# Designing a minibinder for the type 1 pili tip component

The target is the type 1 pili tip component from Plasticicumulans lactativorans.

Target sequence: MDIRELLHRWQASGADQAPAEKMVVHLSLHDVARVAALADLFPTKTPAAIAAELLSAALDQVEAAFPYVQGQRVIAEDEQGDPIYEDAGLTPRFIDLTKQHSNRLRASRQAGA

Starting binder: GEEEDEESEEEKAELKMELKGALLVLKYYLDWYKEEGLESKKVDFLVSQAQSMIRRNGFGKMSKKEIKKIIKLAQKAIKEIRKEIKKAEQ

A model of the two together, with the target as the first chain:
């Protein structure tokens, strides 16, 4: 998600929701102060919600920053018959690992319920 | 003109690589989305728009503007798929 889009959503959105999973992080004083300032500017959001949404937007940008590395295997063709080669970079592994961890976390949560 | 033709072809080649990458990311997320059993009219619409633009022109004949628009449609579709997966994870 683009940071500009995120700011627009904070202006338009009223509801705040807590994340489903917890991760403990230690932030610099400066970062905590900036998150608190954002919460003052957008009072319908808690500092925790802002931090969670910023992390989500940053993870989207990390994923988008992985370069496509053209591999050797053709895995698709466009409408004109041009080959689309597999990505030999990190993107397919990152997405697959994300899915595996999603499945693991959901299975762990349901087993505890 | 002629200067635009040479620089335009190099820029188009780079954009075509970016488009192929974006379409692959979209393919990977669509596969996950389908495994989750999710359905979204907005996702269907965005994917259909991107496919229609590719079918109409083909990669070889698309302008830089058209390639950039398809990349944006693919990115919007990926964003919507992530949103639906996140809802399902809650």
């Amino acid at each position: 998600m683009d940071i500009r889009e995120l700011l627009h959503r904070w202006q338009a959105s009223g509801a705040d929701q807590a994340p489903a999973e917890k991760m403990v992080v230690h932030l610099s004083l400066h970062d905590v102060a900036r998150v608190a300032a954002l919460a003052d500017l957008f009072p319908t959001k808690t500092p925790a919600a802002i931090a969670a949404e910023l992390l989500s937007a940053a993870l989207d940008q990390v994923e988008a920053a992985f370069p496509y590395v053209q591999g050797q295997r053709v895995i698709a063709e466009d409408e004109q018959g041009d080959p689309i080669y597999e990505d030999a970079g990190l993107t397919p592994r990152f997405i697959d690992l994300t899915k595996q961890h999603s499945n693991r976390l959901r299975a762990s949560r349901q087993a505890g319920a | 003109g002629e200067e635009e033709d040479e620089e335009s072809e190099e820029e188009k080649a780079e954009l075509k690589m970016e488009l192929k990458g974006a379409l692959l990311v979209l393919k990977y997320y669509l596969d996950w989305y389908k495994e989750e059993g999710l359905e979204s009219k907005k996702v269907d619409f965005l994917v259909s728009q991107a496919q229609s633009m590719i079918r109409r022109n083909g990669f070889g004949k698309m302008s830089k503007k058209e390639i950039k628009k398809i990349i944006k449609l693919a990115q919007k579709a990926i964003k919507e798929i992530r949103k639906e997966i996140k809802k399902a994870e809650q």

Every structure and binding effect described here is a computed prediction, not a measurement.

## Round 1: R82K

R82, in the binder's third helix, lies against target D60 and forms salt bridges with D60 and E63. What happens with lysine there?

The mutation is predicted to stabilize the complex, and this design becomes the current lead. K82 keeps the salt bridges but rests less against D60. Its smaller charged tip may suit these acids, though the contacts leave the gain unexplained.

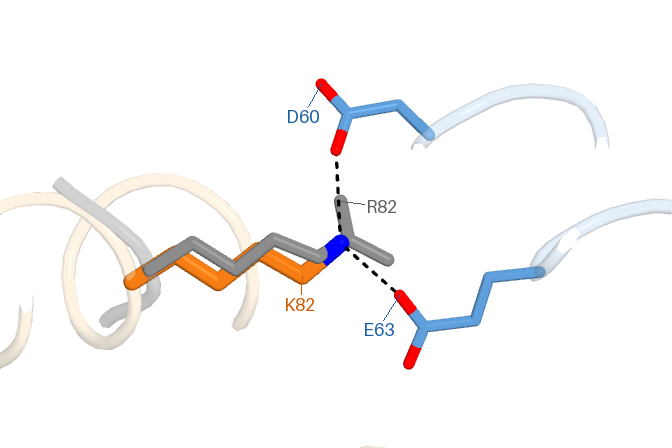
R82K beside target D60 and E63, with the old side chain gray, the new one orange and target residues blue. Throughout, dashed lines are the polar contacts of just the one model drawn; some don't hold up in repeat predictions, and the text doesn't count them.

## Round 2: E36L, I54V and K82R

Binder E36, in the first helix, pairs with target R106, while I54, in the second, grazes target E79. How does changing both and restoring arginine at 82 turn out?

The combination is predicted to destabilize the complex greatly. L36 only brushes R106, and binder E89 loses its packing there. V54 changes little, and R82 recovers its earlier contacts. The broken salt bridge is a likely contributor.

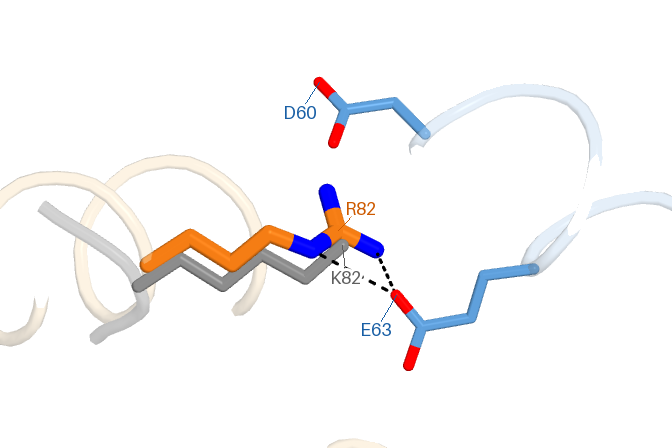
K82R with target D60 and E63.

## Round 3: E35G, A88S and E89L

Binder E35 forms a salt bridge with target K99, and A88 skims target R106. Binder E89 lies along R106 and hydrogen-bonds to target S102 and, through a backbone contact, R109. What follows from replacing all three?

This set is predicted to destabilize the complex. G35 loses K99, S88 remains peripheral, and L89 cannot hydrogen-bond to S102, though the backbone bond survives. Lost polar pairings may be responsible, along with glycine's tendency to loosen helices.

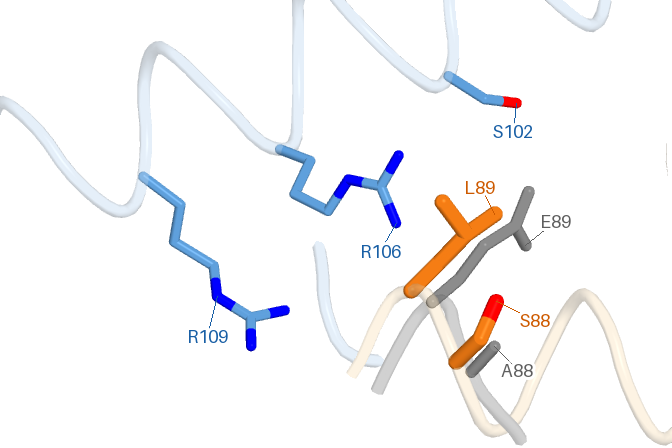
E89L and A88S with target S102, R106 and R109.

## Round 4: K27R, Y29E and E36S

Binder K27 grazes target I75, and E36 pairs with target R106. Binder Y29 hydrogen-bonds to target E63 and nestles against it and I95. How do these substitutions fare?

A large destabilization is predicted. E29 still meets I95 but brings negative charge near E63, probably causing repulsion. S36 loses R106, and R27 makes only glancing contacts. Elsewhere, binder K82 loses its bridge to target D60, and E89 its packing against R106.

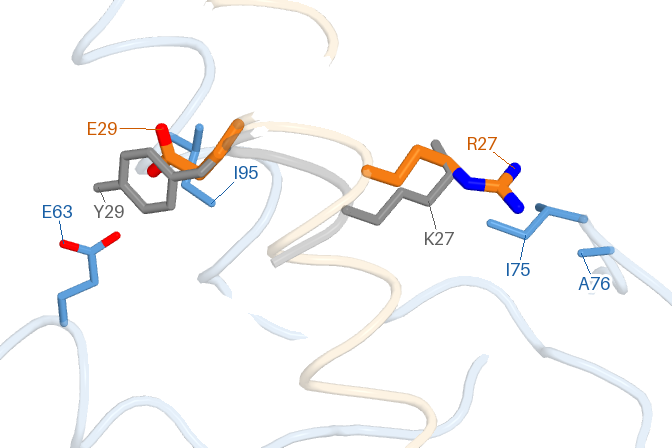
Y29E and K27R with target E63, I75, A76 and I95.

## Round 5: E36Q, K79I and K86E

Binder E36 pairs with target R106. Binder K79 pairs with target E5, near the like-charged R9, and binder K86 lightly contacts target S56. What does rearranging these charges do?

It is predicted to destabilize the complex severely. The variant has no reliable modelled placement, so its contacts are unknown. Neither glutamine nor isoleucine can form a salt bridge, which may contribute.

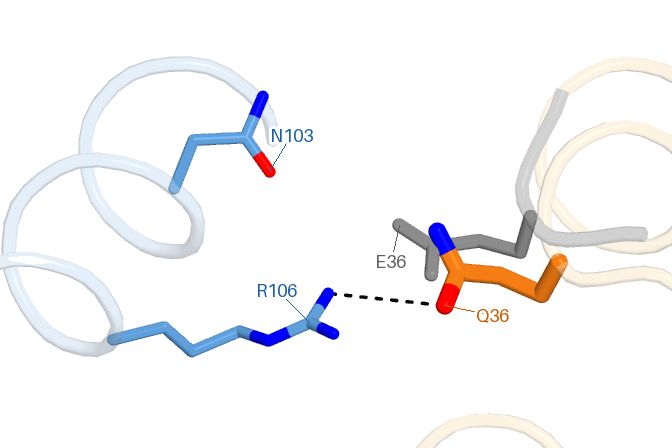
E36Q with target N103 and R106.

## Round 6: Y29G, N57D and K79A

Binder Y29 engages target E63 and I95, K79 pairs with target E5, and loop residue N57 has no lasting partner. What is the effect of these replacements?

Together they are predicted to destabilize the complex strongly. None of the new residues holds onto the target. Removing the tyrosine's ring and hydroxyl along with the lysine's charge probably costs too much, although their shares cannot be separated.

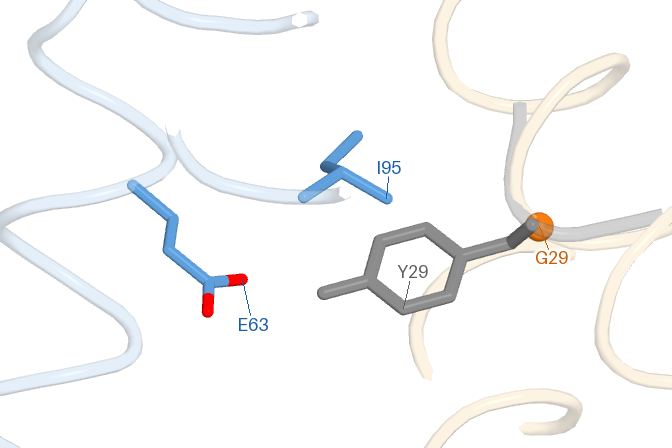
Y29G with target E63 and I95.

## Round 7: Y29V, K79R and E89K

Binder Y29 meets target E63 and I95, K79 meets target E5, and E89 meets target S102, R106 and R109. How do valine, arginine and lysine compare?

The prediction is a sharply destabilized complex, with the binder's position too uncertain to read contacts. Valine lacks tyrosine's reach and hydroxyl, and K89 might repel the target's arginines, but both explanations are conjecture.

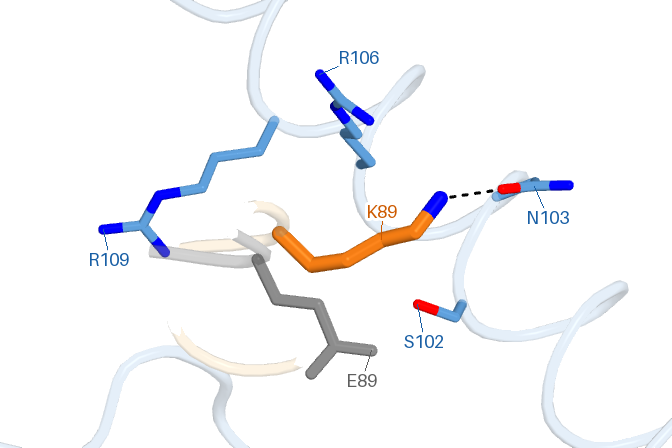
E89K with target S102, N103, R106 and R109.

## Round 8: E36L

What happens when leucine alone replaces binder E36, the salt-bridge partner of target R106?

The complex is predicted to be destabilized. L36 makes only slight contact with R106, suggesting that a hydrophobic side chain cannot replace the charge pairing. The loss is smaller than in round 2, so the other mutations probably added to it there.

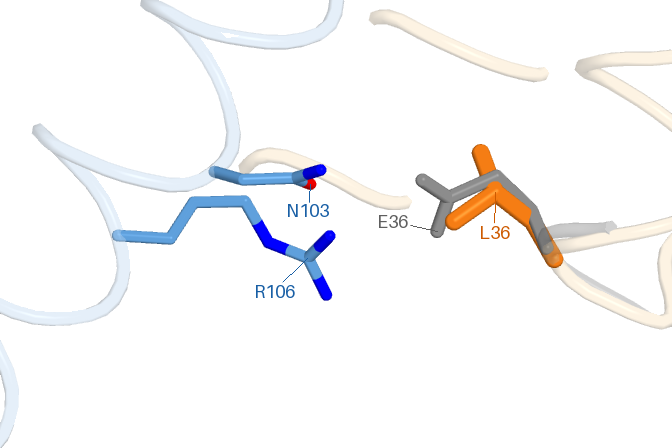
E36L with target N103 and R106.

## Round 9: K20I and Y28R

In the binder's first helix, K20 grazes target Y68, and Y28 rests on target P92 and I95. What comes of isoleucine and arginine here?

The pair is predicted to stabilize the complex and is carried into the current lead. I20 settles against Y68, and binder M17 gains contact with target Q70. R28 keeps the tyrosine's packing while adding a salt bridge to target D96. Either the hydrophobic contact or the new charge pair could account for the gain.

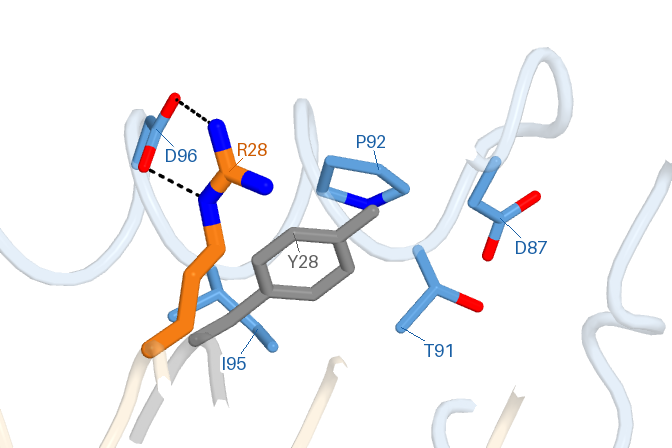
Y28R with target D87, T91, P92, I95 and D96.

## Round 10: L24M, W32E and I54Y

Binder L24 sits against target Y68 and I75, W32 covers target T98, K99 and S102, and I54 skims target E79. How does the complex respond to changing them?

These mutations are predicted to destabilize it greatly, and no dependable binding arrangement emerges. Trading tryptophan's broad ring for a small acid is a plausible cause, but it is not tested alone.

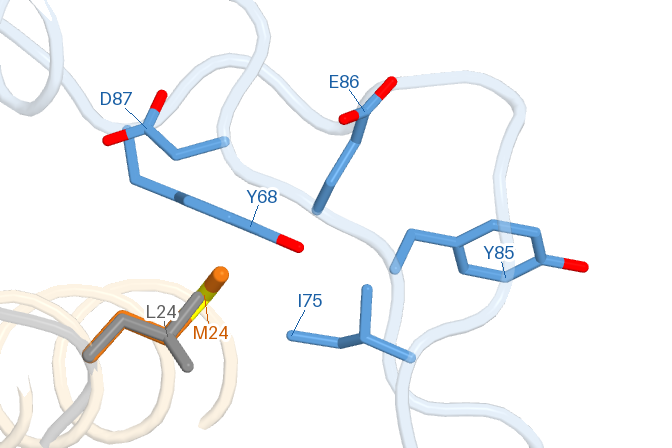
L24M, with the variant overlaid on the earlier design's pose, near target Y68, I75, Y85, E86 and D87.

## Round 11: L24F, Y29L and E89Y

Binder L24 contacts target Y68 and I75, while Y29 and E89 hydrogen-bond to target E63 and S102, respectively. What does this exchange of side chains bring?

It is predicted to destabilize the complex substantially. F24 additionally reaches target I84 and Y85, and Y89 hydrogen-bonds to target N103 instead of S102. However, L29 loses E63 and scarcely meets target I95. Binder K82 also lets go of target D60, and M17 of target Q70. The added aromatic contact apparently cannot offset these losses.

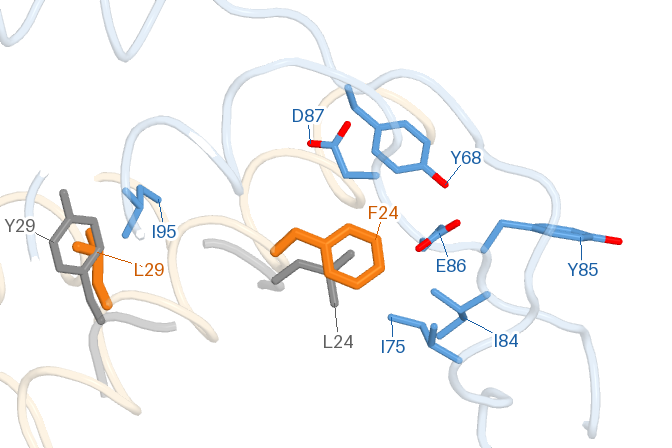
L24F and Y29L with target Y68, I75, I84, Y85 and I95.

## Round 12: V25A, I54L and G60A

These binder residues make only glancing contacts: V25 with target T91 and I95, I54 with target E79, and G60 with target Q80. What does altering them do?

The trio is predicted to stabilize the complex and joins the current lead. The contacts do not explain why: A25 and L54 remain marginal, A60 has no regular partner, and binder M17 loses target Q70. Alanine and leucine favor helices more than valine and isoleucine do, so the binder's own fold may benefit.

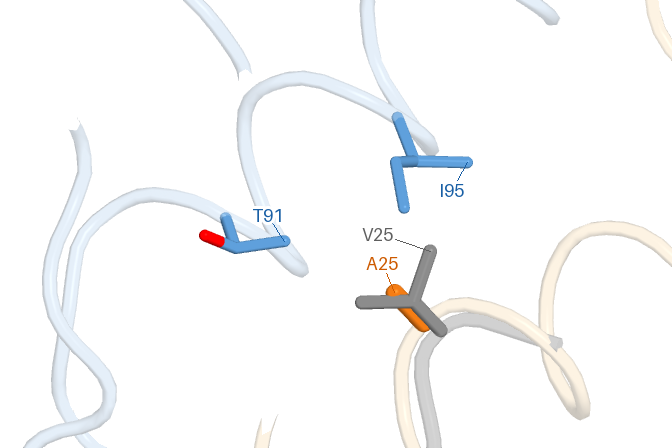
V25A with target T91 and I95.

## Round 13: I20E, R28K and E89Q

Binder I20 rests on target Y68. R28 contacts target P92, I95 and D96, and E89 contacts target S102, R106 and R109. How do the replacements perform?

A major destabilization is predicted, even though most contacts persist, including K28's salt bridge to D96. Binder L24 gains target I84 as F59 loses it, and binder Q90 gains target A18. The contacts hardly explain the drop. An acid beside Y68, a shorter side chain at 28 or lost charge near R106 could each contribute.

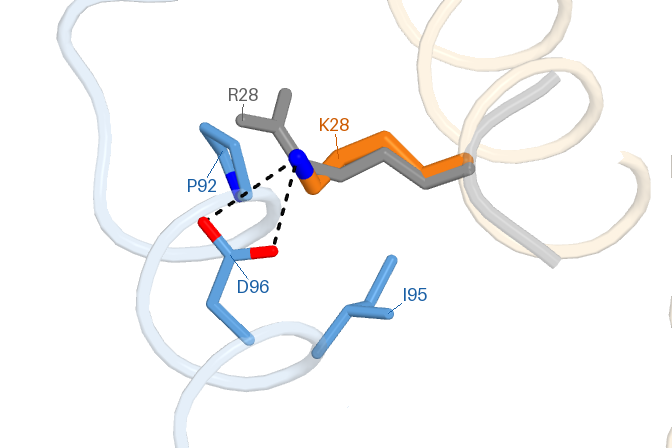
R28K with target P92, I95 and D96.

## Round 14: W32Y and R55K

Binder W32 spans target T98, K99 and S102, and R55 lies against target E79. What results from these conservative swaps?

They are predicted to destabilize the complex. K55 still meets E79, but Y32 retains only K99. The smaller ring probably covers too little of the target helix.

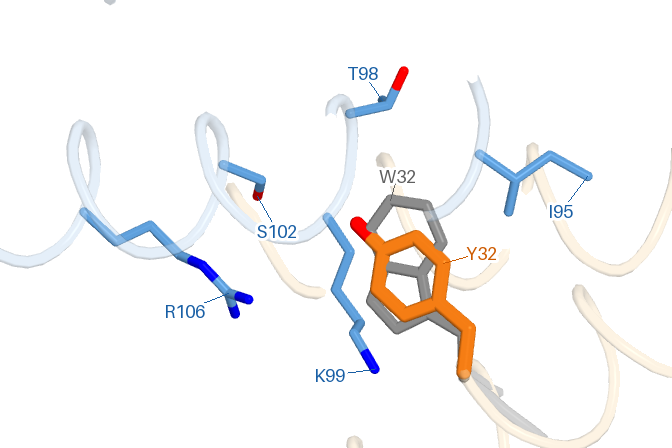
W32Y with target I95, T98, K99, S102 and R106.

## Round 15: A25K and K82R

Binder A25 brushes target T91 and I95, while K82 bridges target D60 and E63. What changes with longer side chains at both sites?

The complex's predicted stability is essentially unchanged, and the current lead stays. K25 leans on T91 and forms a salt bridge with E63, and binder W32 gains I95. R82 pairs with E63 but not D60, so gains and losses may cancel.

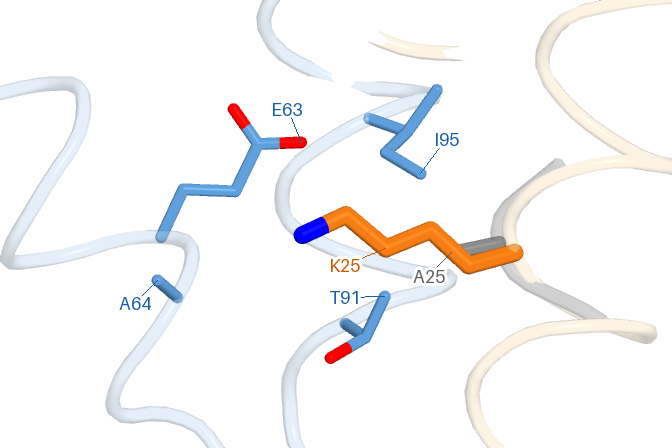
A25K with target E63, A64, T91 and I95.

## Round 16: I20Y, R28E and Q90A

Binder I20 contacts target Y68, R28 pairs with target D96, and Q90 skims target Q17, A18 and R109. Where do these mutations lead?

They are predicted to destabilize the complex. Y20 adds contact with target I84, and A90 remains peripheral. E28 still lies against target P92 and I95 but cannot pair with D96, a likely reason for the decline.

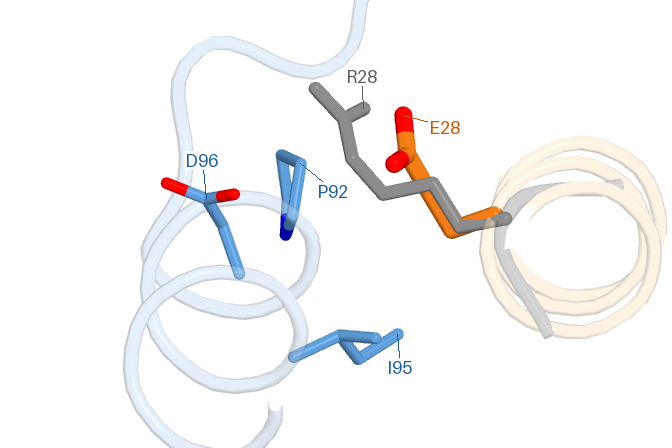
R28E with target P92, I95 and D96.

## The resulting design

The best design comes from round 12 and carries K20I, V25A, Y28R, I54L, G60A and R82K. Its complex is predicted to be far more stable than the starting one, with a confidently modelled interface.

Final binder: GEEEDEESEEEKAELKMELIGALLALKRYLDWYKEEGLESKKVDFLVSQAQSMLRRNGFAKMSKKEIKKIIKLAQKAIKEIKKEIKKAEQ

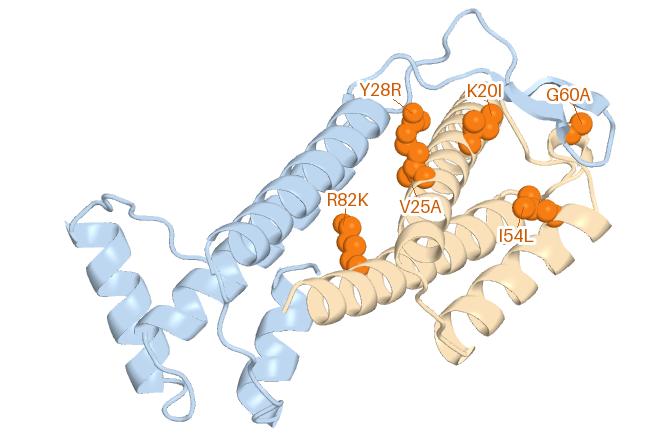
The whole final complex, with the target pale blue, the binder pale orange and side chains that differ from the start as orange spheres.

## What this target wants

Along the binder's first helix, the predictions favor hydrophobic residues at 17, 20 and 24 against target Y68, and arginine at 28 to cover target P92 and I95 while reaching D96. They favor tyrosine at 29 for target E63 and I95, and tryptophan at 32 across target T98, K99 and S102.

Complementary charges complete the modelled interface. Binder E35, E36 and E89 face target K99, R106 and the S102 to R109 stretch, while binder K79 pairs with target E5, and K82 with D60 and E63. Helix-friendly residues may help at the margins.

The predictions argue against acids near target E63 or D96, smaller side chains at binder 29 or 32, and giving up salt bridges for extra packing. Only R82K and E36L are tested alone, so the other preferences are inferred from combined mutations and modelled contacts.